Biochemist: The target is a phage tail assembly protein from Sulfuricurvum sp., and the binder is a nanobody, with each chain numbered sequentially from its first residue.
Target sequence: MPKNEITSTEENNVTEERLDSVIVKLHDGKEVKMRRPKGRDMIASGVTTNPAMQEAIMISNLCMMTPQEVEDLDGDDFMLLVKERERFLK
Starting nanobody: QVQLQESGGGLVQPGGSLRLSCAASGDIFRFHIPGWYRQSPGKQRELVATINNQGDTKHVYSVKGRFTISRENAKNAWYLQMNSLKPEDTGVYYCHAAGFGLPESWGQGTQVTVSS
Every structure and every effect on binding we discuss is computed, taken from a structure prediction model's scoring of the interface, and nothing has been measured. The first round makes two replacements in CDR2 together, T50->F and Q54->F. Is the pair an upgrade on the starting design?

Structural biologist: Yes, a large upgrade by prediction, and both replacements are carried forward. T50 hardly reached the target's M64, whereas F50 lies against M64, M65 and T66. Q54 touched the target's R40 and N61; F54 keeps both and adds D41 and A44. Elsewhere, the binder's K58 side chain gains a hydrogen bond to the backbone of M64, while N52 loses one to the backbone of N61. The added aromatic surface probably helps, but this round can't divide the credit between the two.

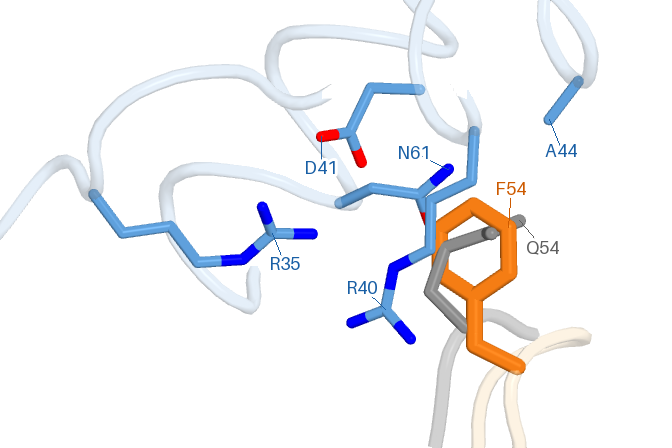
Close-up of Q54->F, with the old side chain in gray, the new one in orange and the target's R35, R40, D41, A44 and N61 in blue. Each close-up shows one of several predicted models, with close polar atoms joined by dashes; the text goes by what most predictions agree on, which may be fewer bonds.

Biochemist: Next is P34->I, at the end of CDR1. Evaluate the effect of this replacement on the affinity of the binder for the target.

Structural biologist: Predicted affinity increases, so I34 joins the running best. The contacts don't explain it well: neither proline nor isoleucine at 34 has a steady contact with the target. The one change nearby is that the binder's H32 now also rests against the target's I57. Any benefit is presumably indirect, perhaps through the shape of the loop, since proline restricts the backbone and isoleucine doesn't do so in the same way.

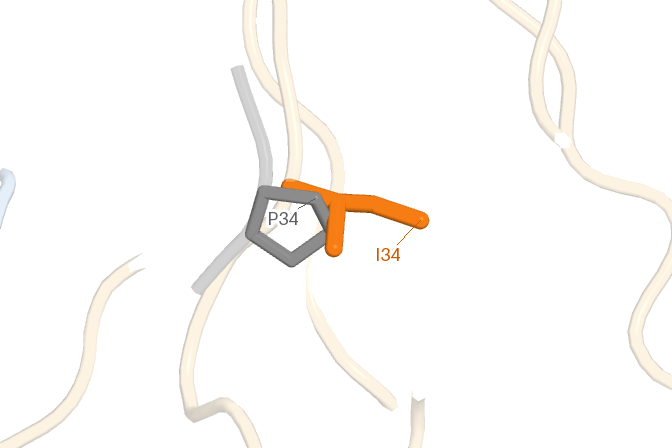
Close-up of P34->I, where no target residue is close enough to be drawn.

Biochemist: One position earlier in CDR1, what happens to binding if we go with I33->T?

Structural biologist: Nothing much; predicted binding is roughly unchanged, and the running best keeps I33. The isoleucine sits against the target's P67, and the threonine does the same. Threonine is smaller and carries a hydroxyl, but it still has a methyl group to offer the proline, which may be why the swap is tolerated.

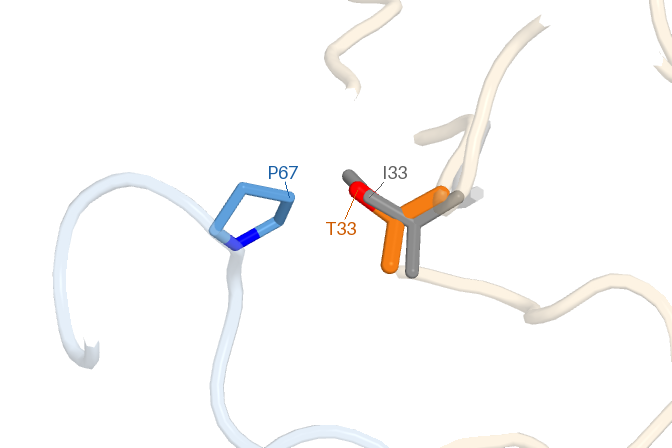
Close-up of I33->T beside the target's P67.

Biochemist: Back in CDR2, can I order D56->L without worrying about losing binding?

Structural biologist: No, binding likely drops, and by a large margin, so D56 stays. In the running best, D56 forms a salt bridge with the target's R40 and also touches M64. L56 keeps only the M64 contact. The neighboring F54 suffers too, losing its contacts with R40, D41 and N61. The likely reason is charge: leucine has nothing to pair with the arginine.

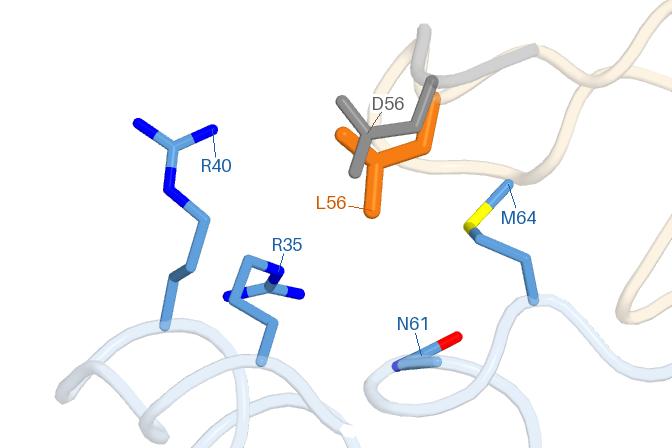
Close-up of D56->L with the target's R35, R40, N61 and M64.

Biochemist: Now CDR3. How does G101->I look for binding?

Structural biologist: Promising: predicted binding improves, and I101 is carried forward. G101 barely reached the target's M53. I101 makes firm contact with M53 and also with V47. Both are hydrophobic, so a plausible reading is that isoleucine covers greasy surface that glycine, with no side chain, left open.

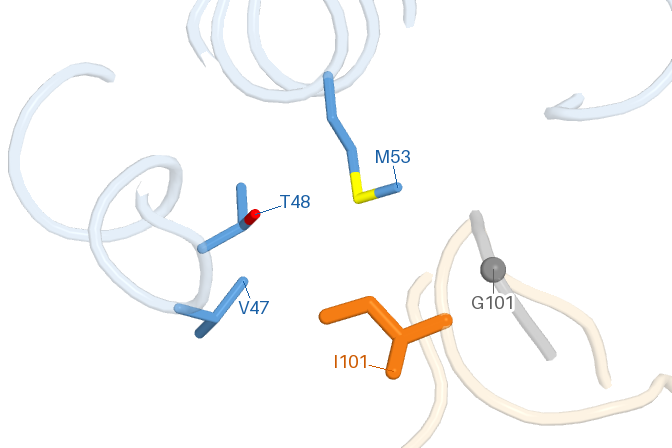
Close-up of G101->I with the target's V47, T48 and M53.

Biochemist: Position 54 in CDR2 again, this time with an acid. Is F54->E an upgrade?

Structural biologist: No, a downgrade by prediction, so F54 remains. The phenylalanine touches the target's R40, D41, A44 and N61. E54 still lies against R40 and gains a hydrogen bond to N61, but it gives up D41 and A44. The binder's D56 also ends up near the like-charged D41, and I101 loses V47. It seems the new polar contact doesn't repay the lost hydrophobic bulk.

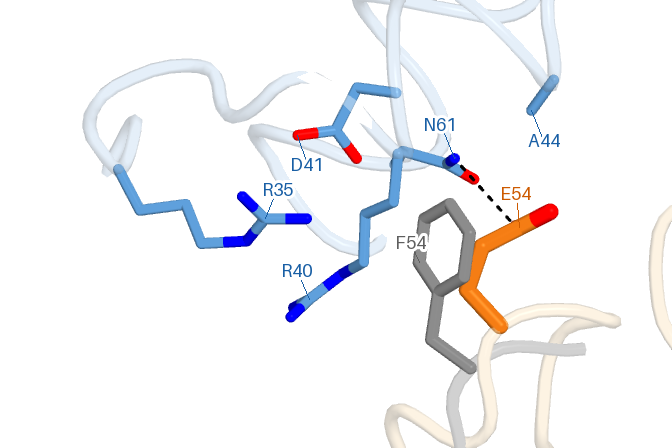
Close-up of F54->E with the target's R35, R40, D41, A44 and N61.

Biochemist: What about a neutral side chain there? Evaluate the effect of F54->Q on the affinity of the binder for the target.

Structural biologist: Predicted affinity decreases, and the running best is unchanged. This restores the original residue at 54 while leaving the other replacements in place, so it suggests that F54 earns part of the first round's gain. Q54 holds on to the target's R40 but loses D41, A44 and N61. Nearby, N52 now touches M64 and N53 forms a hydrogen bond to N61, while I101 loses V47. Glutamine probably covers this patch less well than an aromatic ring.

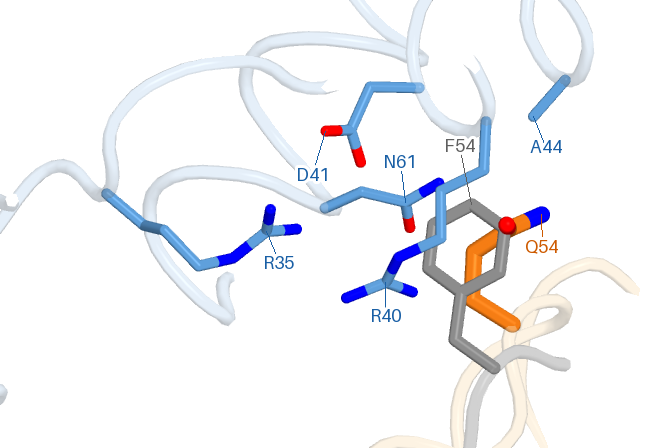
Close-up of F54->Q with the target's R35, R40, D41, A44 and N61.

Biochemist: Further along the same strand of the binder, what happens to binding if we go with K58->M?

Structural biologist: It gets weaker by prediction, so K58 stays. The lysine does two things at the target's M64: it lies against the residue, and its side chain hydrogen-bonds to the M64 backbone. M58 keeps the first and loses the second. Methionine is of similar length but has no charged amine, so the missing polar contact is the likely cost.

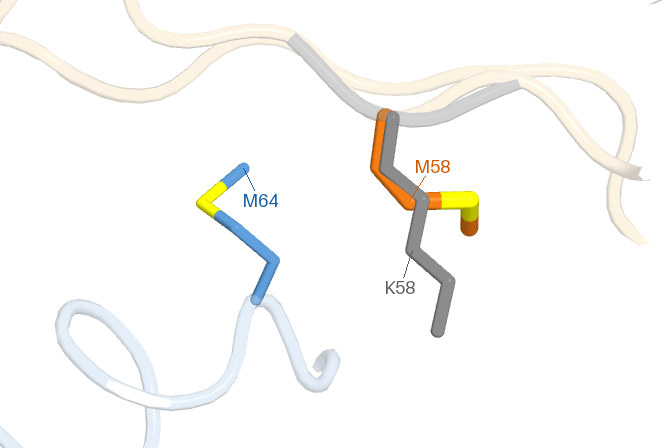
Close-up of K58->M beside the target's M64.

Biochemist: In CDR3, can I order F100->H without worrying about losing binding?

Structural biologist: No, binding likely drops, and steeply; F100 is kept. It reaches the target's M53, A56, I57, S60, P67, V70 and E71. H100 still touches most of them, missing S60 and E71, and I101 loses its contact with M53. Since so many contacts survive, the kind of ring may matter: histidine is smaller and more polar than phenylalanine, which probably suits these largely hydrophobic surroundings less well.

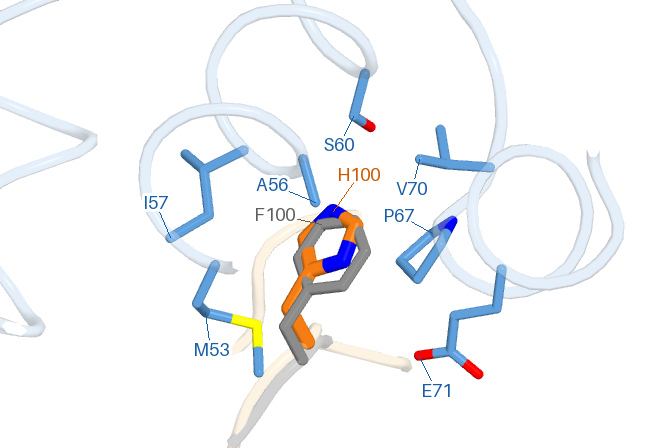
Close-up of F100->H with the target's M53, A56, I57, S60, P67, V70 and E71.

Biochemist: Returning to CDR1 with a much larger side chain, how does I33->W look for binding?

Structural biologist: Poor; predicted binding deteriorates badly, and I33 stays. In the running best, it now touches the target's T66 as well as P67. W33 keeps those and adds M64 and M65, so it makes more contacts of its own. Its neighbors pay, though: H32 loses P67 and F50 loses M65. The tryptophan is probably too bulky for this spot and crowds out side chains already in place.

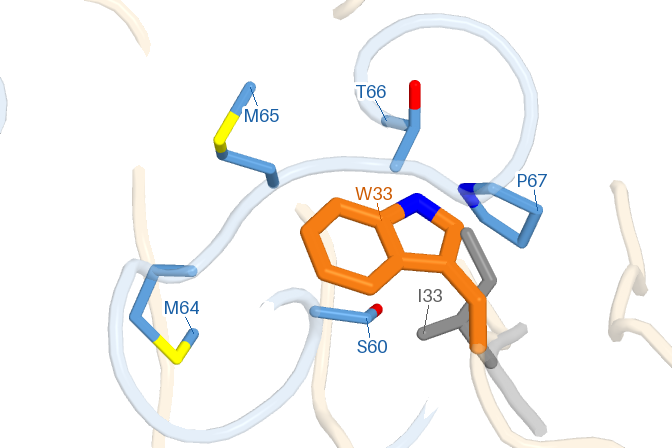
Close-up of I33->W with the target's S60, M64, M65, T66 and P67.

Biochemist: Here is a double replacement in CDR2: F54->R with K58->M. Is the pair an upgrade?

Structural biologist: No, a severe downgrade by prediction, so both original side chains remain. R54 forms a salt bridge with the target's D41, but it also sits close to R35 and R40, which carry the same positive charge. D56 loses its salt bridge with R40, and M58 again lacks the hydrogen bond to the M64 backbone. K58->M was already harmful alone; F54->R hasn't been tried alone, so its share is unknown. Repulsion between the arginines is a reasonable suspect.

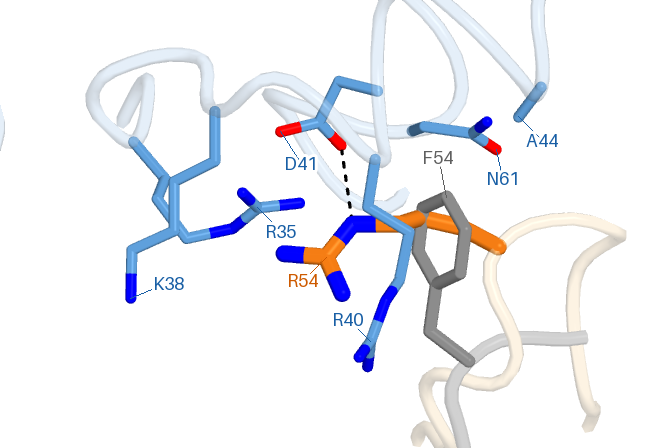
Close-up of F54->R with the target's R35, K38, R40, D41, A44 and N61.

Biochemist: A subtle one in CDR3: evaluate the effect of I101->V on the affinity of the binder for the target.

Structural biologist: No discernible effect on predicted affinity, and the running best keeps I101. The isoleucine rests against the target's V47 and M53, while V101 only grazes both. Valine is one carbon shorter but equally hydrophobic, which may be enough to preserve most of the benefit here.

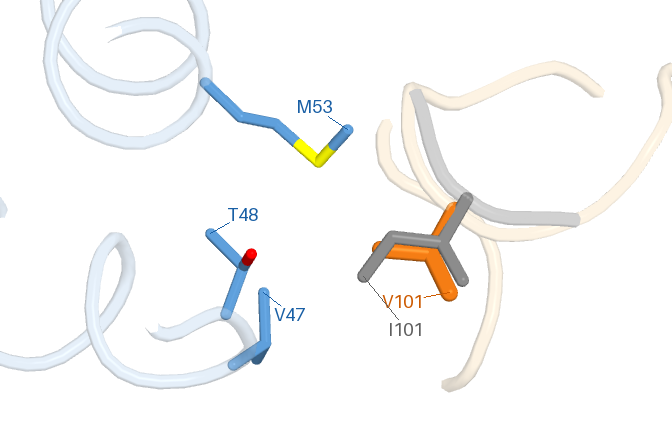
Close-up of I101->V with the target's V47, T48 and M53.

Biochemist: The shorter acid at position 54 is next. What happens to binding if we go with F54->D?

Structural biologist: Binding gets weaker by prediction, and F54 stays. D54 does form a salt bridge with the target's R40, but it loses the contacts with A44 and N61 and sits near D41, another negative charge. As with glutamate, the gain in polar contact apparently doesn't make up for the missing aromatic surface.

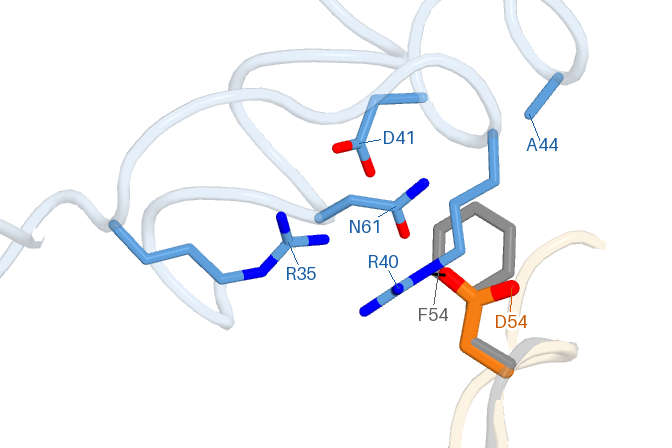
Close-up of F54->D with the target's R35, R40, D41, A44 and N61.

Biochemist: In CDR1, can I order I33->N without worrying about losing binding?

Structural biologist: No, binding likely drops, so I33 is retained. N33 still touches the target's P67 but no longer T66, and over in CDR3 I101 loses V47. Asparagine is close to isoleucine in size but much more polar, and its amide is probably a poor partner for the proline. Threonine, which the predictions tolerated here, at least keeps a methyl group.

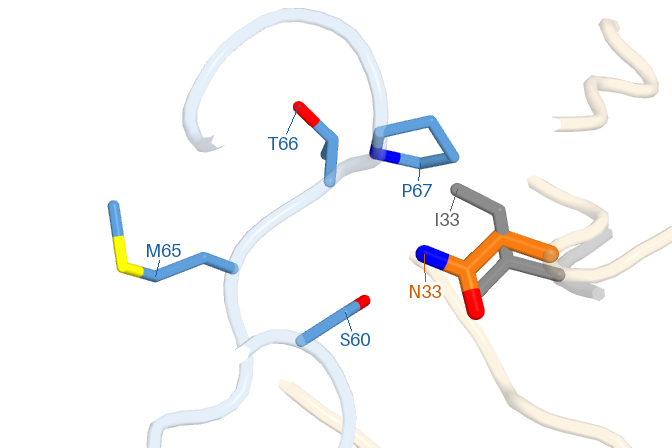
Close-up of I33->N with the target's S60, M65, T66 and P67.

Biochemist: Now D56->G in CDR2, which removes the side chain altogether. How does it look for binding?

Structural biologist: Poor; predicted binding falls sharply, and D56 stays. Glycine can't form the salt bridge with the target's R40, and it barely reaches M64. Leucine kept the M64 contact and also fared far worse, so the shared loss, the negative charge facing R40, is the likelier cause.

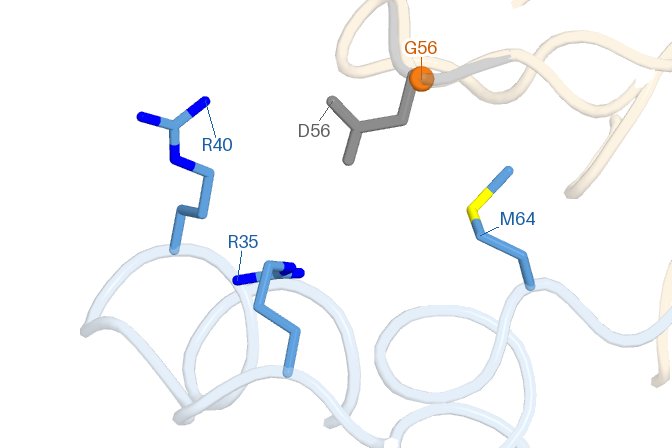
Close-up of D56->G with the target's R35, R40 and M64.

Biochemist: A small change at position 50 in CDR2, adding just a hydroxyl: is F50->Y an upgrade?

Structural biologist: No, a large downgrade by prediction, and F50 is kept. Y50 even gains hydrogen bonds from its side chain to the backbone of the target's M64 and M65. It still lies against M64 and T66 but loses that packing on M65, and I101 loses V47. These contacts don't account for so large a drop. Perhaps the extra polar group is badly accommodated among the methionines, but that is only a guess.

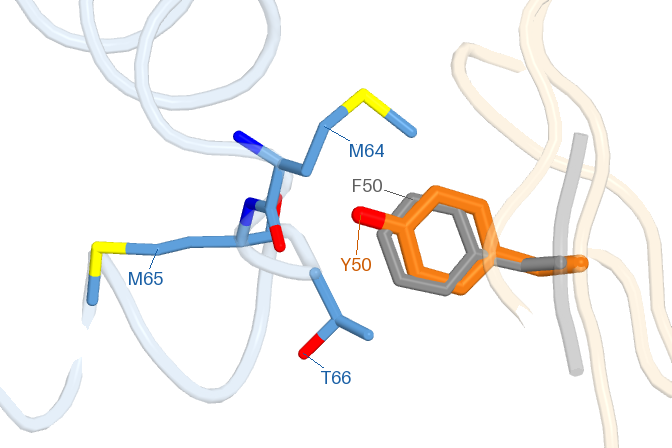
Close-up of F50->Y with the target's M64, M65 and T66.

Biochemist: In CDR3, evaluate the effect of F100->A on the affinity of the binder for the target.

Structural biologist: Predicted affinity decreases greatly, so F100 stays. The phenylalanine's whole set of contacts disappears, and A100 only grazes the target's V47. H32 loses its hydrogen bond to N61 and I101 loses M53. New contacts from the binder's L47 to T66 and from A98 to P67 don't compensate. The simplest inference is that alanine is far too small to fill the space the ring occupied.

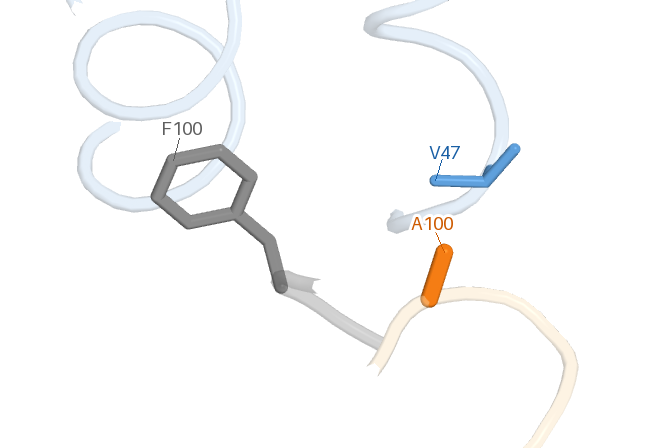
Close-up of F100->A beside the target's V47, with the old binder laid onto the new pose.

Biochemist: Another pair, this time across two loops: H32->A in CDR1 and N52->D in CDR2. What happens to binding if we go with both?

Structural biologist: It gets much weaker by prediction, and neither is adopted. H32 touches the target's I57, S60 and P67 and hydrogen-bonds to S60 and N61; A32 barely meets P67. N52 hydrogen-bonds to N61, and D52 loses that bond. F50 and F54 also give up some contacts. Losing polar contacts at S60 and N61 is a likely factor, but the two replacements weren't separated, so neither can be blamed alone.

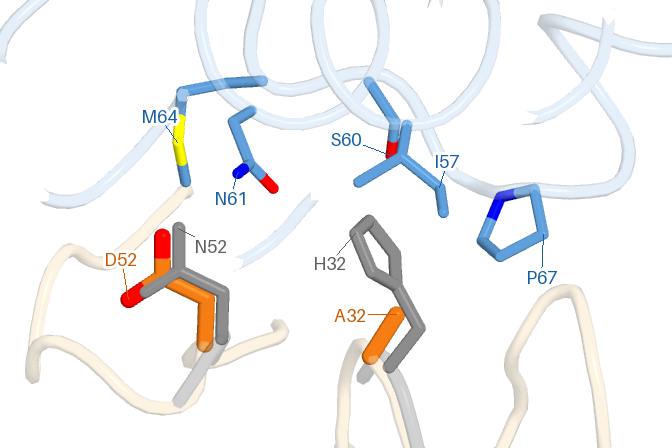
Close-up of H32->A and N52->D with the target's I57, S60, N61, M64 and P67.

Biochemist: Which design stands as the overall best, then?

Structural biologist: The one carrying P34->I, T50->F, Q54->F and G101->I, predicted to bind far better than the start.
Final nanobody: QVQLQESGGGLVQPGGSLRLSCAASGDIFRFHIIGWYRQSPGKQRELVAFINNFGDTKHVYSVKGRFTISRENAKNAWYLQMNSLKPEDTGVYYCHAAGFILPESWGQGTQVTVSS

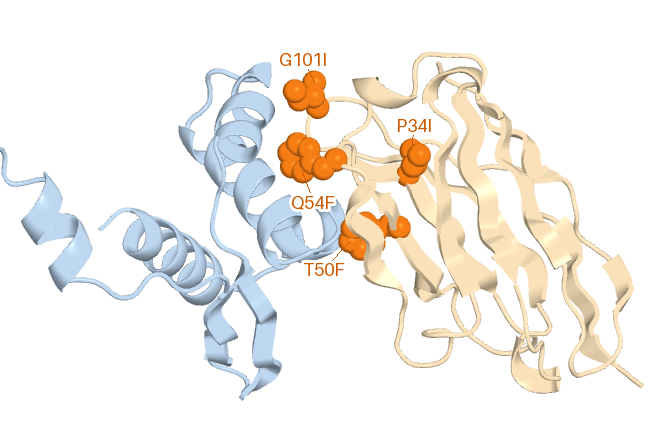
The whole final complex, with the target in pale blue, the binder in pale orange and the side chains that differ from the start as orange spheres.

Biochemist: So what does this target want from a binder?

Structural biologist: The predictions favor a hydrophobic core with a few well-placed polar contacts. At 100, keep phenylalanine in the pocket lined by the target's M53, I57, P67 and V70; histidine and alanine both cost a great deal. At 101, isoleucine or valine suits V47 and M53, and isoleucine beats glycine.

At 54, a phenylalanine across R40, D41, A44 and N61 is favored over glutamine, glutamate and aspartate. Arginine looks unpromising, though it was tried only alongside K58->M. At 50, phenylalanine is favored over tyrosine near M64 and M65; its gain over threonine was never separated from that of F54.

Among the polar positions, 56 needs its acid opposite R40, and 58 needs a lysine that can reach the M64 backbone. H32 and N52 are best kept together, since only their joint loss was tested. At 33, a modest side chain such as isoleucine or threonine fits, while tryptophan and asparagine don't. Isoleucine is preferred to proline at 34, for reasons the contacts don't show.

The main things to avoid are trading hydrophobic cover for a lone charge or hydrogen bond, removing the negative charge that faces R40, and crowding CDR1. Whether any of these designs really binds is still unknown.